Biochemist: The target is a DUF7660 domain-containing protein from Nostocales.

Target sequence: MKNIFTGDELVEYARTINSKEEFEHFLKCLIQDYKENKNEWENADLSLYLDGLAKFTVDMSGYYSNLNEDINVNDITWRIVAEMLLAASVYGN

Starting nanobody, numbered sequentially: QVQLQESGGGLVQAGGSLRLSCAASGSNFSRYAMGWYRQAPGKQRELVAVIKDEITDYADSVKGRFTISRDNAKNTVYLQMDSLRPEDTAVYYCNAEHKSVSFLEYWGQGTQVTVSS

Backbone model:
Amino acid sequence: MKNIFTGDELVEYARTINSKEEFEHFLKCLIQDYKENKNEWENADLSLYLDGLAKFTVDMSGYYSNLNEDINVNDITWRIVAEMLLAASVYGN
Amino acid sequence: QVQLQESGGGLVQAGGSLRLSCAASGSNFSRYAMGWYRQAPGKQRELVAVIKDEITDYADSVKGRFTISRDNAKNTVYLQMDSLRPEDTAVYYCNAEHKSVSFLEYWGQGTQVTVSS
Repeated sequence: MKNIFTGDELVEYARTINSKEEFEHFLKCLIQDYKENKNEWENADLSLYLDGLAKFTVDMSGYYSNLNEDINVNDITWRIVAEMLLAASVYGN
Repeated sequence: QVQLQESGGGLVQAGGSLRLSCAASGSNFSRYAMGWYRQAPGKQRELVAVIKDEITDYADSVKGRFTISRDNAKNTVYLQMDSLRPEDTAVYYCNAEHKSVSFLEYWGQGTQVTVSS
């Protein structure tokens, strides 16, 4: 039985994802995070969420470079997609 | 997408006071935990003070002398530094970390504080 991560645990889990199976589990956790922590989702409706995702995607290479992470955003990984989906919940207002 | 700009640094005599300000622009300021860090020449950057909502915490070396506060209406965090000592000499950096998505983190460019004996 796999644990369902929400809140801070979900953010930490996203950093570790390196497979499709882990990403599938991440998505289940993200759904639960929305249900349990909706007040923390600044972009809580679909239109706002998609806008947040679009804005983070525009900014993300600068963002990762600014944190001194050695990440090539043109080589998409499961971790990068998971972090994009988390950022979308709050990004760009 | 938060931009941070520190101000208020300068030269001050030991025993004196300074008030640092950090103006935040861009995103919803109240959604961020704010902090002050400092880095003296040849040393690692260290936490000085943090404020999350109304809860504050301080490094032992500054407790009772420094006070962190925030004004969400002005998107500004402050560090009141009293009873300054030469060992407080450092570049002071403002930090913002999103409360629910903690990898969203931003740093200011820093402001120099020099405490003369």

Structural biologist: All structures and effects here are computed, and none has been confirmed by experiment.

Biochemist: Does H98N with L104Y, both in CDR3, leave binding unchanged?

Structural biologist: No, predicted binding falls sharply. In the starting design, H98 hydrogen-bonds to the target's E42 and rests on V90, while L104 sits against the target's F56, Y63 and Y91. The variant has no reliable placement. Asparagine may fall short, or tyrosine may crowd its aromatic neighbours.

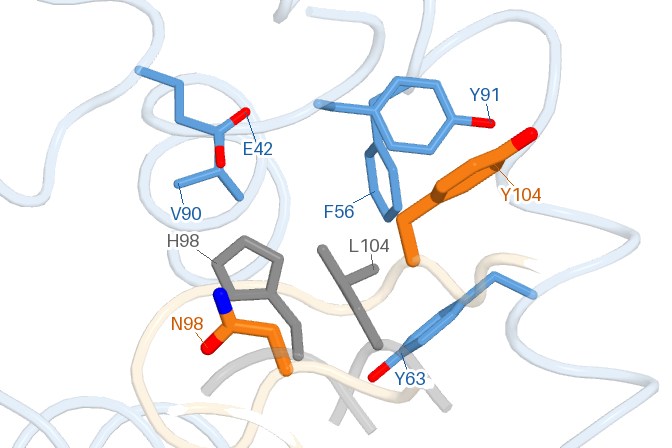
H98N and L104Y near the target's E42, F56, Y63 and Y91, with old side chains gray, new ones orange and target residues blue. The close-ups each come from a single predicted structure, whose polar contacts are dashed; the text goes by what most predictions agree on, which may be fewer bonds.

Biochemist: Imagine a variant differing only by K52E in CDR2 and E105Q in CDR3. How would its affinity compare?

Structural biologist: Predicted affinity is comparable. Neither residue at binder position 52 makes a lasting contact. E105 grazes the target's Y63 and L67, and glutamine grazes only Y63. The binder's F103 picks up the target's V11, but the starting design remains the incumbent.

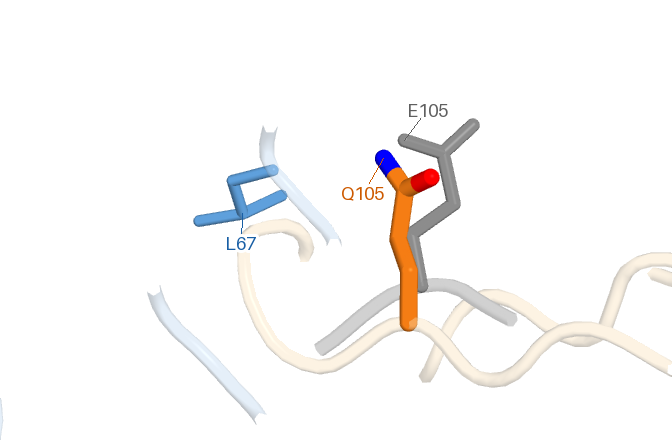
E105Q beside the target's L67.

Biochemist: Is F103W with L104R, in CDR3, an upgrade?

Structural biologist: No, a large predicted downgrade. F103 normally lies against the target's Y63, E83, L86 and A87, and its backbone hydrogen-bonds to Y63. The variant finds no convincing pose. Extra bulk at 103, or a charge replacing the hydrophobic leucine, could be responsible.

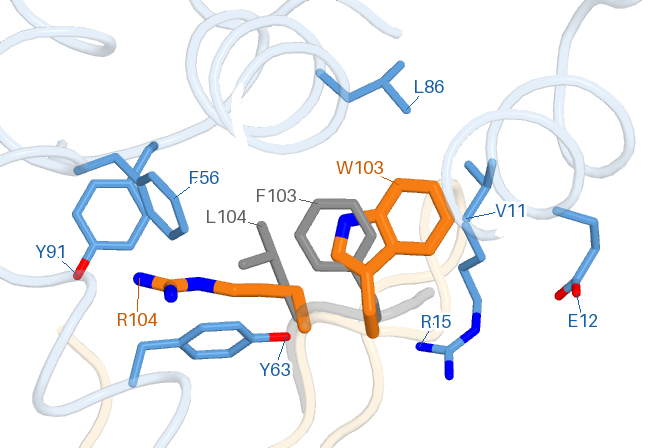
F103W and L104R overlaid on the incumbent's pose, near the target's F56, Y63, L86 and Y91.

Biochemist: Would ordering F103P with L104E give me a better binder?

Structural biologist: No, the prediction is a much worse one, with no dependable pose. Proline removes the aromatic ring and constrains the loop, while glutamate brings charge to the target's F56, Y63 and Y91. Either could spoil the packing.

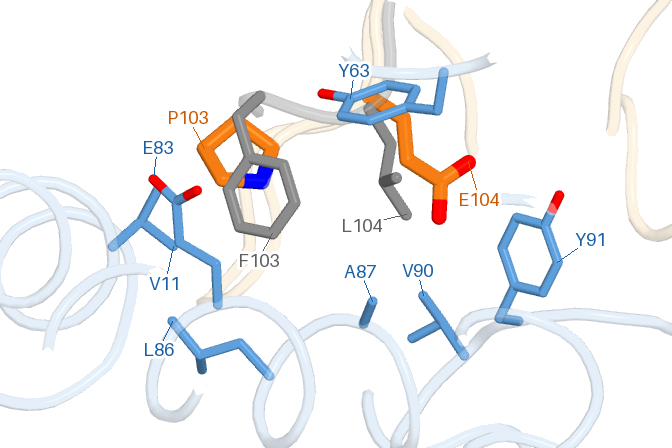
F103P and L104E overlaid on the incumbent's pose, near the target's Y63, E83, L86 and Y91.

Biochemist: A colleague and I disagree over how F103I with L104S compares with the incumbent. Your opinion?

Structural biologist: It is predicted to bind far more poorly, and its position is uncertain. Isoleucine stays hydrophobic, but serine is small and polar, so it probably cannot cover the target's aromatics as leucine does. Every variant altering L104 so far carries a second swap, so the blame stays shared.

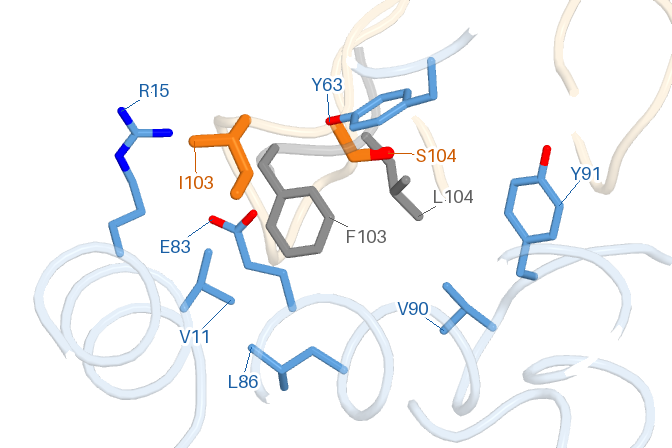
F103I and L104S overlaid on the incumbent's pose, near the target's Y63, L86, V90 and Y91.

Biochemist: If S100R and V101I were adopted in CDR3, would they be worth keeping?

Structural biologist: Yes, predicted binding improves, and this becomes the incumbent. S100 only brushes the target's V11, E40 and V90, whereas arginine forms a salt bridge with D33 and lies along E40. Isoleucine keeps valine's contacts with the target's L86 and V90. The binder's Y106 now packs and hydrogen-bonds with the target's Y63, as F103 lets go of it. A long cation suits that acidic patch, though neither swap is tested alone.

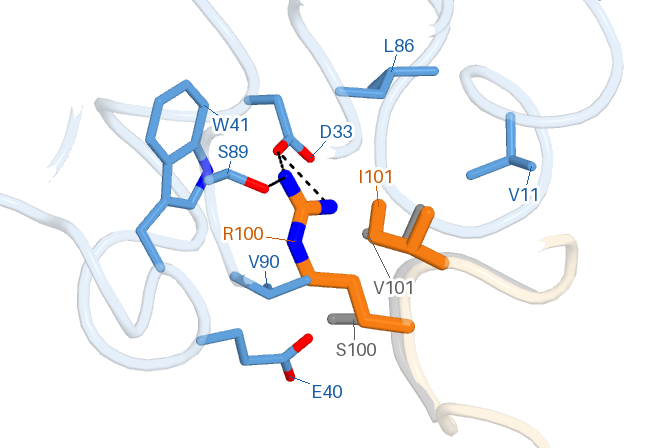
S100R and V101I with the target's D33, E40, L86 and V90.

Biochemist: Does I101K leave binding unchanged?

Structural biologist: No, predicted binding drops steeply. Isoleucine nestles against the target's L86 and V90, while the lysine variant has no trustworthy pose. As this is a lone swap, I infer that the spot wants a hydrophobic side chain and tolerates a positive charge poorly.

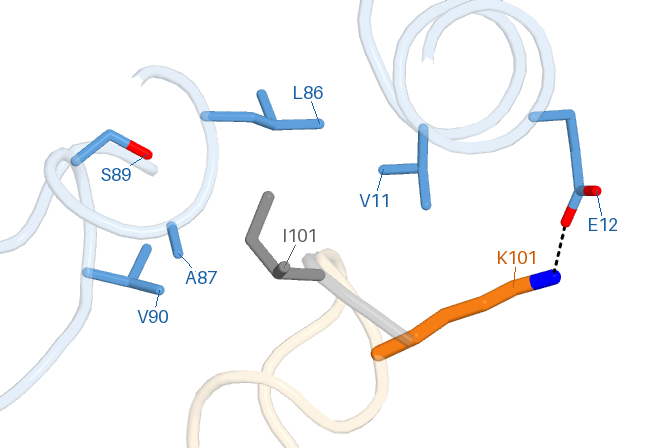
I101K near the target's V11, L86 and V90.

Biochemist: Picture the incumbent with R100K and F103V. How would affinity compare?

Structural biologist: It is predicted to be much lower, with no settled pose. Lysine keeps the charge but lacks arginine's broad hydrogen-bonding head for the target's D33. Valine offers less surface than F103, which here touches the target's V11, F56, E83, L86 and A87. This variant cannot separate the two effects.

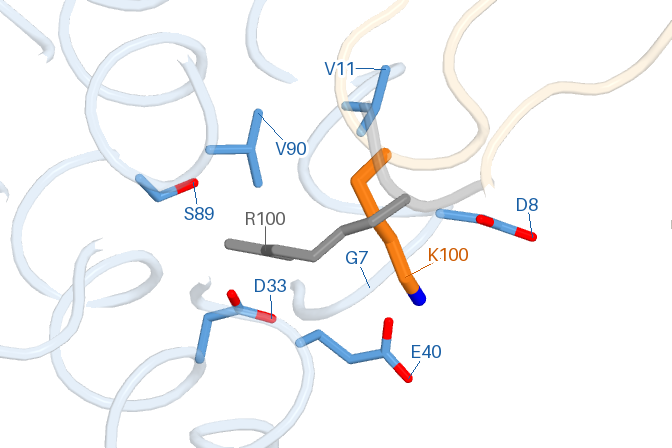
R100K near the target's D33, E40 and V90.

Biochemist: Is N28L in CDR1, together with F103Y, an upgrade?

Structural biologist: No, a predicted downgrade. N28 has no stable partner, and leucine reaches the target's E42. Tyrosine keeps much of phenylalanine's packing, trades the target's L86 for L67, and hydrogen-bonds to the backbone of E83 and A87. Those contacts don't readily explain the decline, though burying a hydroxyl may carry a cost.

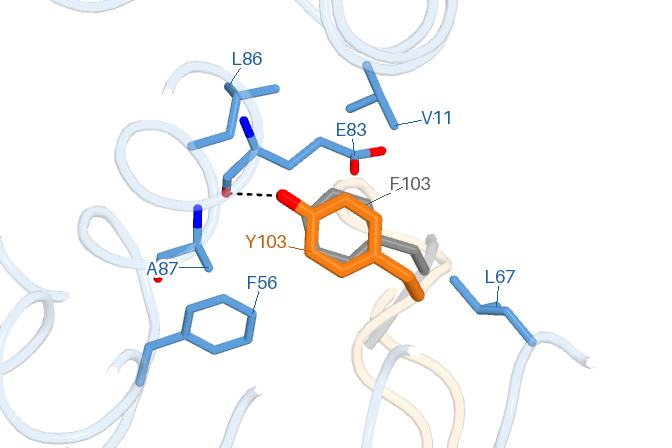
F103Y among the target's V11, F56, L67, E83, L86 and A87.

Biochemist: Would ordering F103V with Y106F get me a better binder?

Structural biologist: No, an equivalent one by prediction, so the incumbent stays. Valine shifts to the target's F56, Y63, Y64 and L67, and F106, lacking the hydroxyl, loses the hydrogen bond to Y63. The binder's K52 gains a salt bridge to the target's D8 and Q1 a hydrogen bond to Y91, while H98 loses its bond to E42. Gains may offset losses. Since valine is tolerated here, R100K looks more suspect in the earlier pair, though that remains unproven.

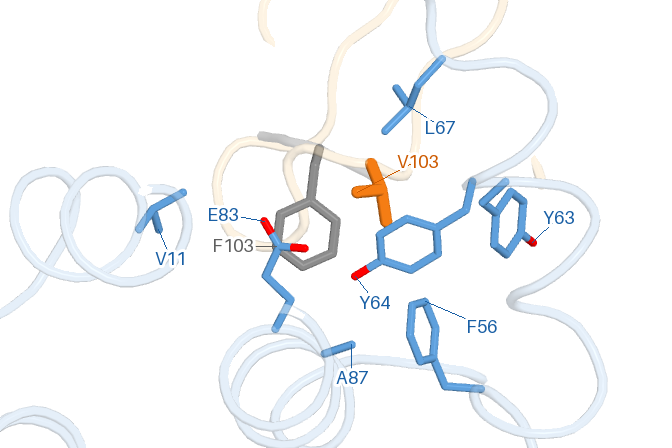
F103V with the target's F56, Y63, Y64 and L67.

Biochemist: My colleague wonders whether I101E with L104R binds more strongly or more poorly. What do you think?

Structural biologist: Far more poorly, the prediction says, and no clear pose emerges. Both swaps put charge on largely nonpolar surface: the target's L86 and V90 for position 101, and its F56, Y63, A87 and Y91 for 104. That fits the earlier losses at these positions.

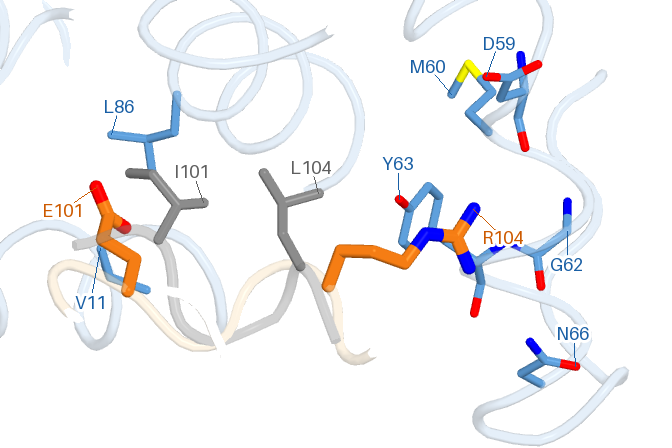
I101E and L104R overlaid on the incumbent's pose, near the target's V11, D59, Y63 and L86.

Biochemist: If R31P were adopted in CDR1, would it be worth keeping?

Structural biologist: Yes, predicted binding improves greatly, making this the incumbent. Proline gives up arginine's salt bridge with the target's E42 but still rests against that residue. The binder's N28 gains a backbone-to-backbone hydrogen bond with the target's N93. F103 trades the target's A87 for R15 and regains its backbone bond to Y63, while Y106 loses its own bond there. Proline may hold CDR1 in a shape worth more than the salt bridge.

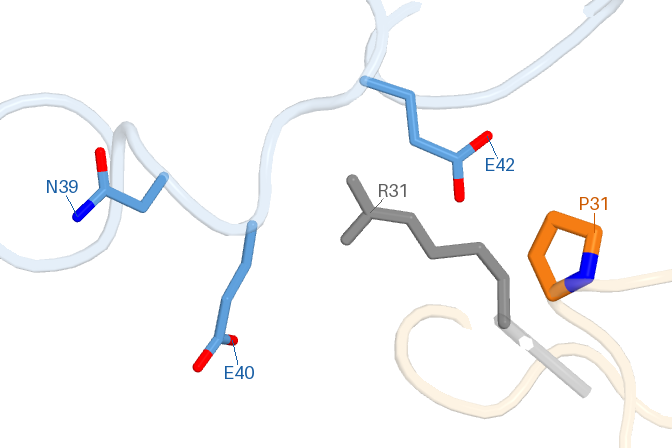
R31P beside the target's N39, E40 and E42.

Biochemist: Does S27K in CDR1, with E105Y, leave binding unchanged?

Structural biologist: No, predicted binding goes down a long way. Lysine leans on the target's N93, which serine only skims. Tyrosine keeps glutamate's contact with the target's L67 and adds packing and a hydrogen bond at N66. However, the binder's R100 loses a salt bridge it now has with the target's E40, and F103 loses R15 and its bond to Y63. The larger side chains may displace better contacts.

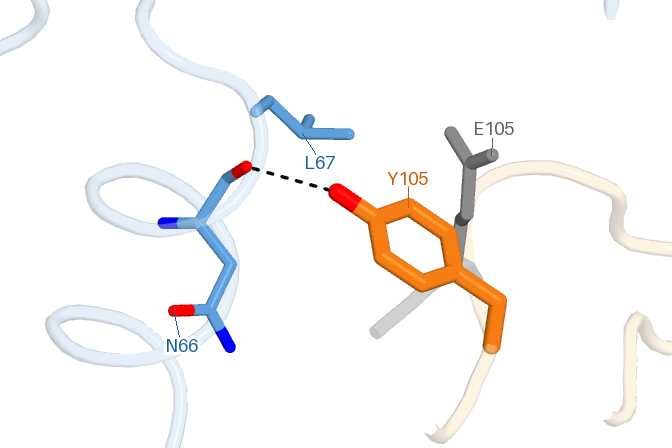
E105Y with the target's N66 and L67.

Biochemist: Suppose the only difference is E105Q. How would affinity compare?

Structural biologist: Predicted affinity is much lower. E105 rests on the target's L67, whereas glutamine merely brushes Y63, and the binder's N28 loses its backbone bond to N93. The contacts don't show why the charge matters. Alongside K52E in the starting design this swap looks harmless, so its effect seems to depend on context.

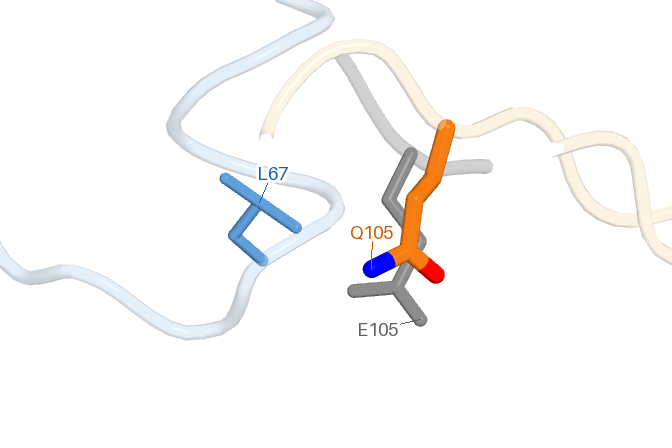
E105Q near the target's L67.

Biochemist: Is N28S with E105Q an upgrade?

Structural biologist: No, a large predicted downgrade. Serine lacks N28's bond to the target's N93, and glutamine again leaves L67. The binder's F103 exchanges packing on the target's R15 for Y63, Y106 comes off Y63, and framework W107 loses its backbone bond to N66. E105Q alone is already costly, so N28S offers no rescue but cannot be judged separately.

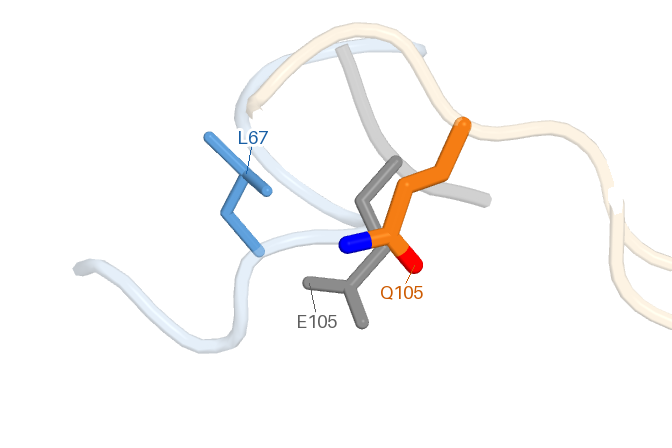
E105Q, in the variant with N28S, beside the target's L67.

Biochemist: Would ordering S27Y with S102A, in CDR1 and CDR3, give me a better binder?

Structural biologist: No, a far worse one is predicted. Where S27 skims the target's N93, tyrosine hydrogen-bonds to D59 and lies against Y91 and G92. Serine and alanine at 102 both just graze the target's V11. The contacts leave this loss unexplained.

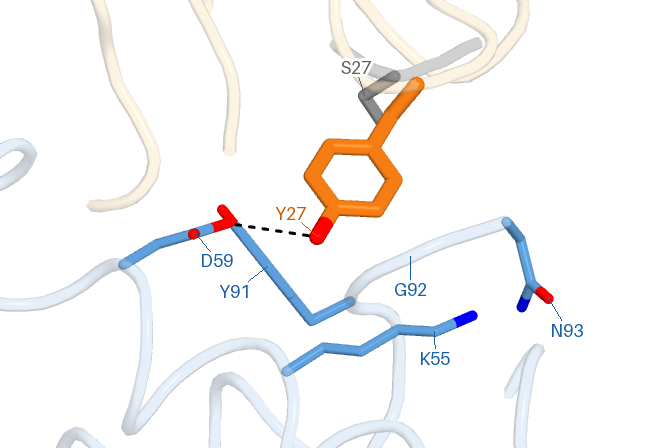
S27Y with the target's D59, Y91, G92 and N93.

Biochemist: Which design comes out best?

Structural biologist: The one carrying R31P, S100R and V101I. It is predicted to bind far better than the start, with moderate confidence in its interface.

Final sequence: QVQLQESGGGLVQAGGSLRLSCAASGSNFSPYAMGWYRQAPGKQRELVAVIKDEITDYADSVKGRFTISRDNAKNTVYLQMDSLRPEDTAVYYCNAEHKRISFLEYWGQGTQVTVSS

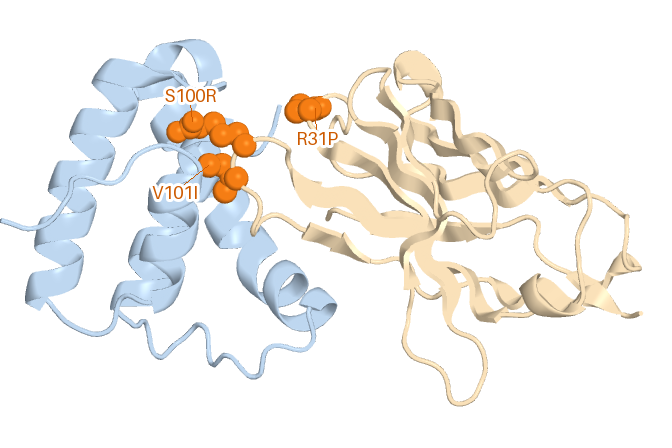
The whole final complex, target pale blue and binder pale orange, with side chains that differ from the start as orange spheres.

Biochemist: So what does this target want from a binder?

Structural biologist: The predictions favor a hydrophobic CDR3 core: isoleucine or valine at 101 against the target's L86 and V90, leucine at 104 against its F56, Y63 and Y91, and phenylalanine at 103, although valine passes in one pairing. Around that core they favor R100 reaching the target's D33 and E40, H98 bonding to its E42, and E105 beside its L67. In CDR1 they favor proline at 31, with N28's backbone meeting the target's N93.

They argue against charge at binder position 101 and glutamine at 105 once P31 is present. Replacing L104 or enlarging S27 also fares badly, though only paired swaps show that. Added contacts do not guarantee better predicted binding, and giving up a salt bridge can come with a large gain.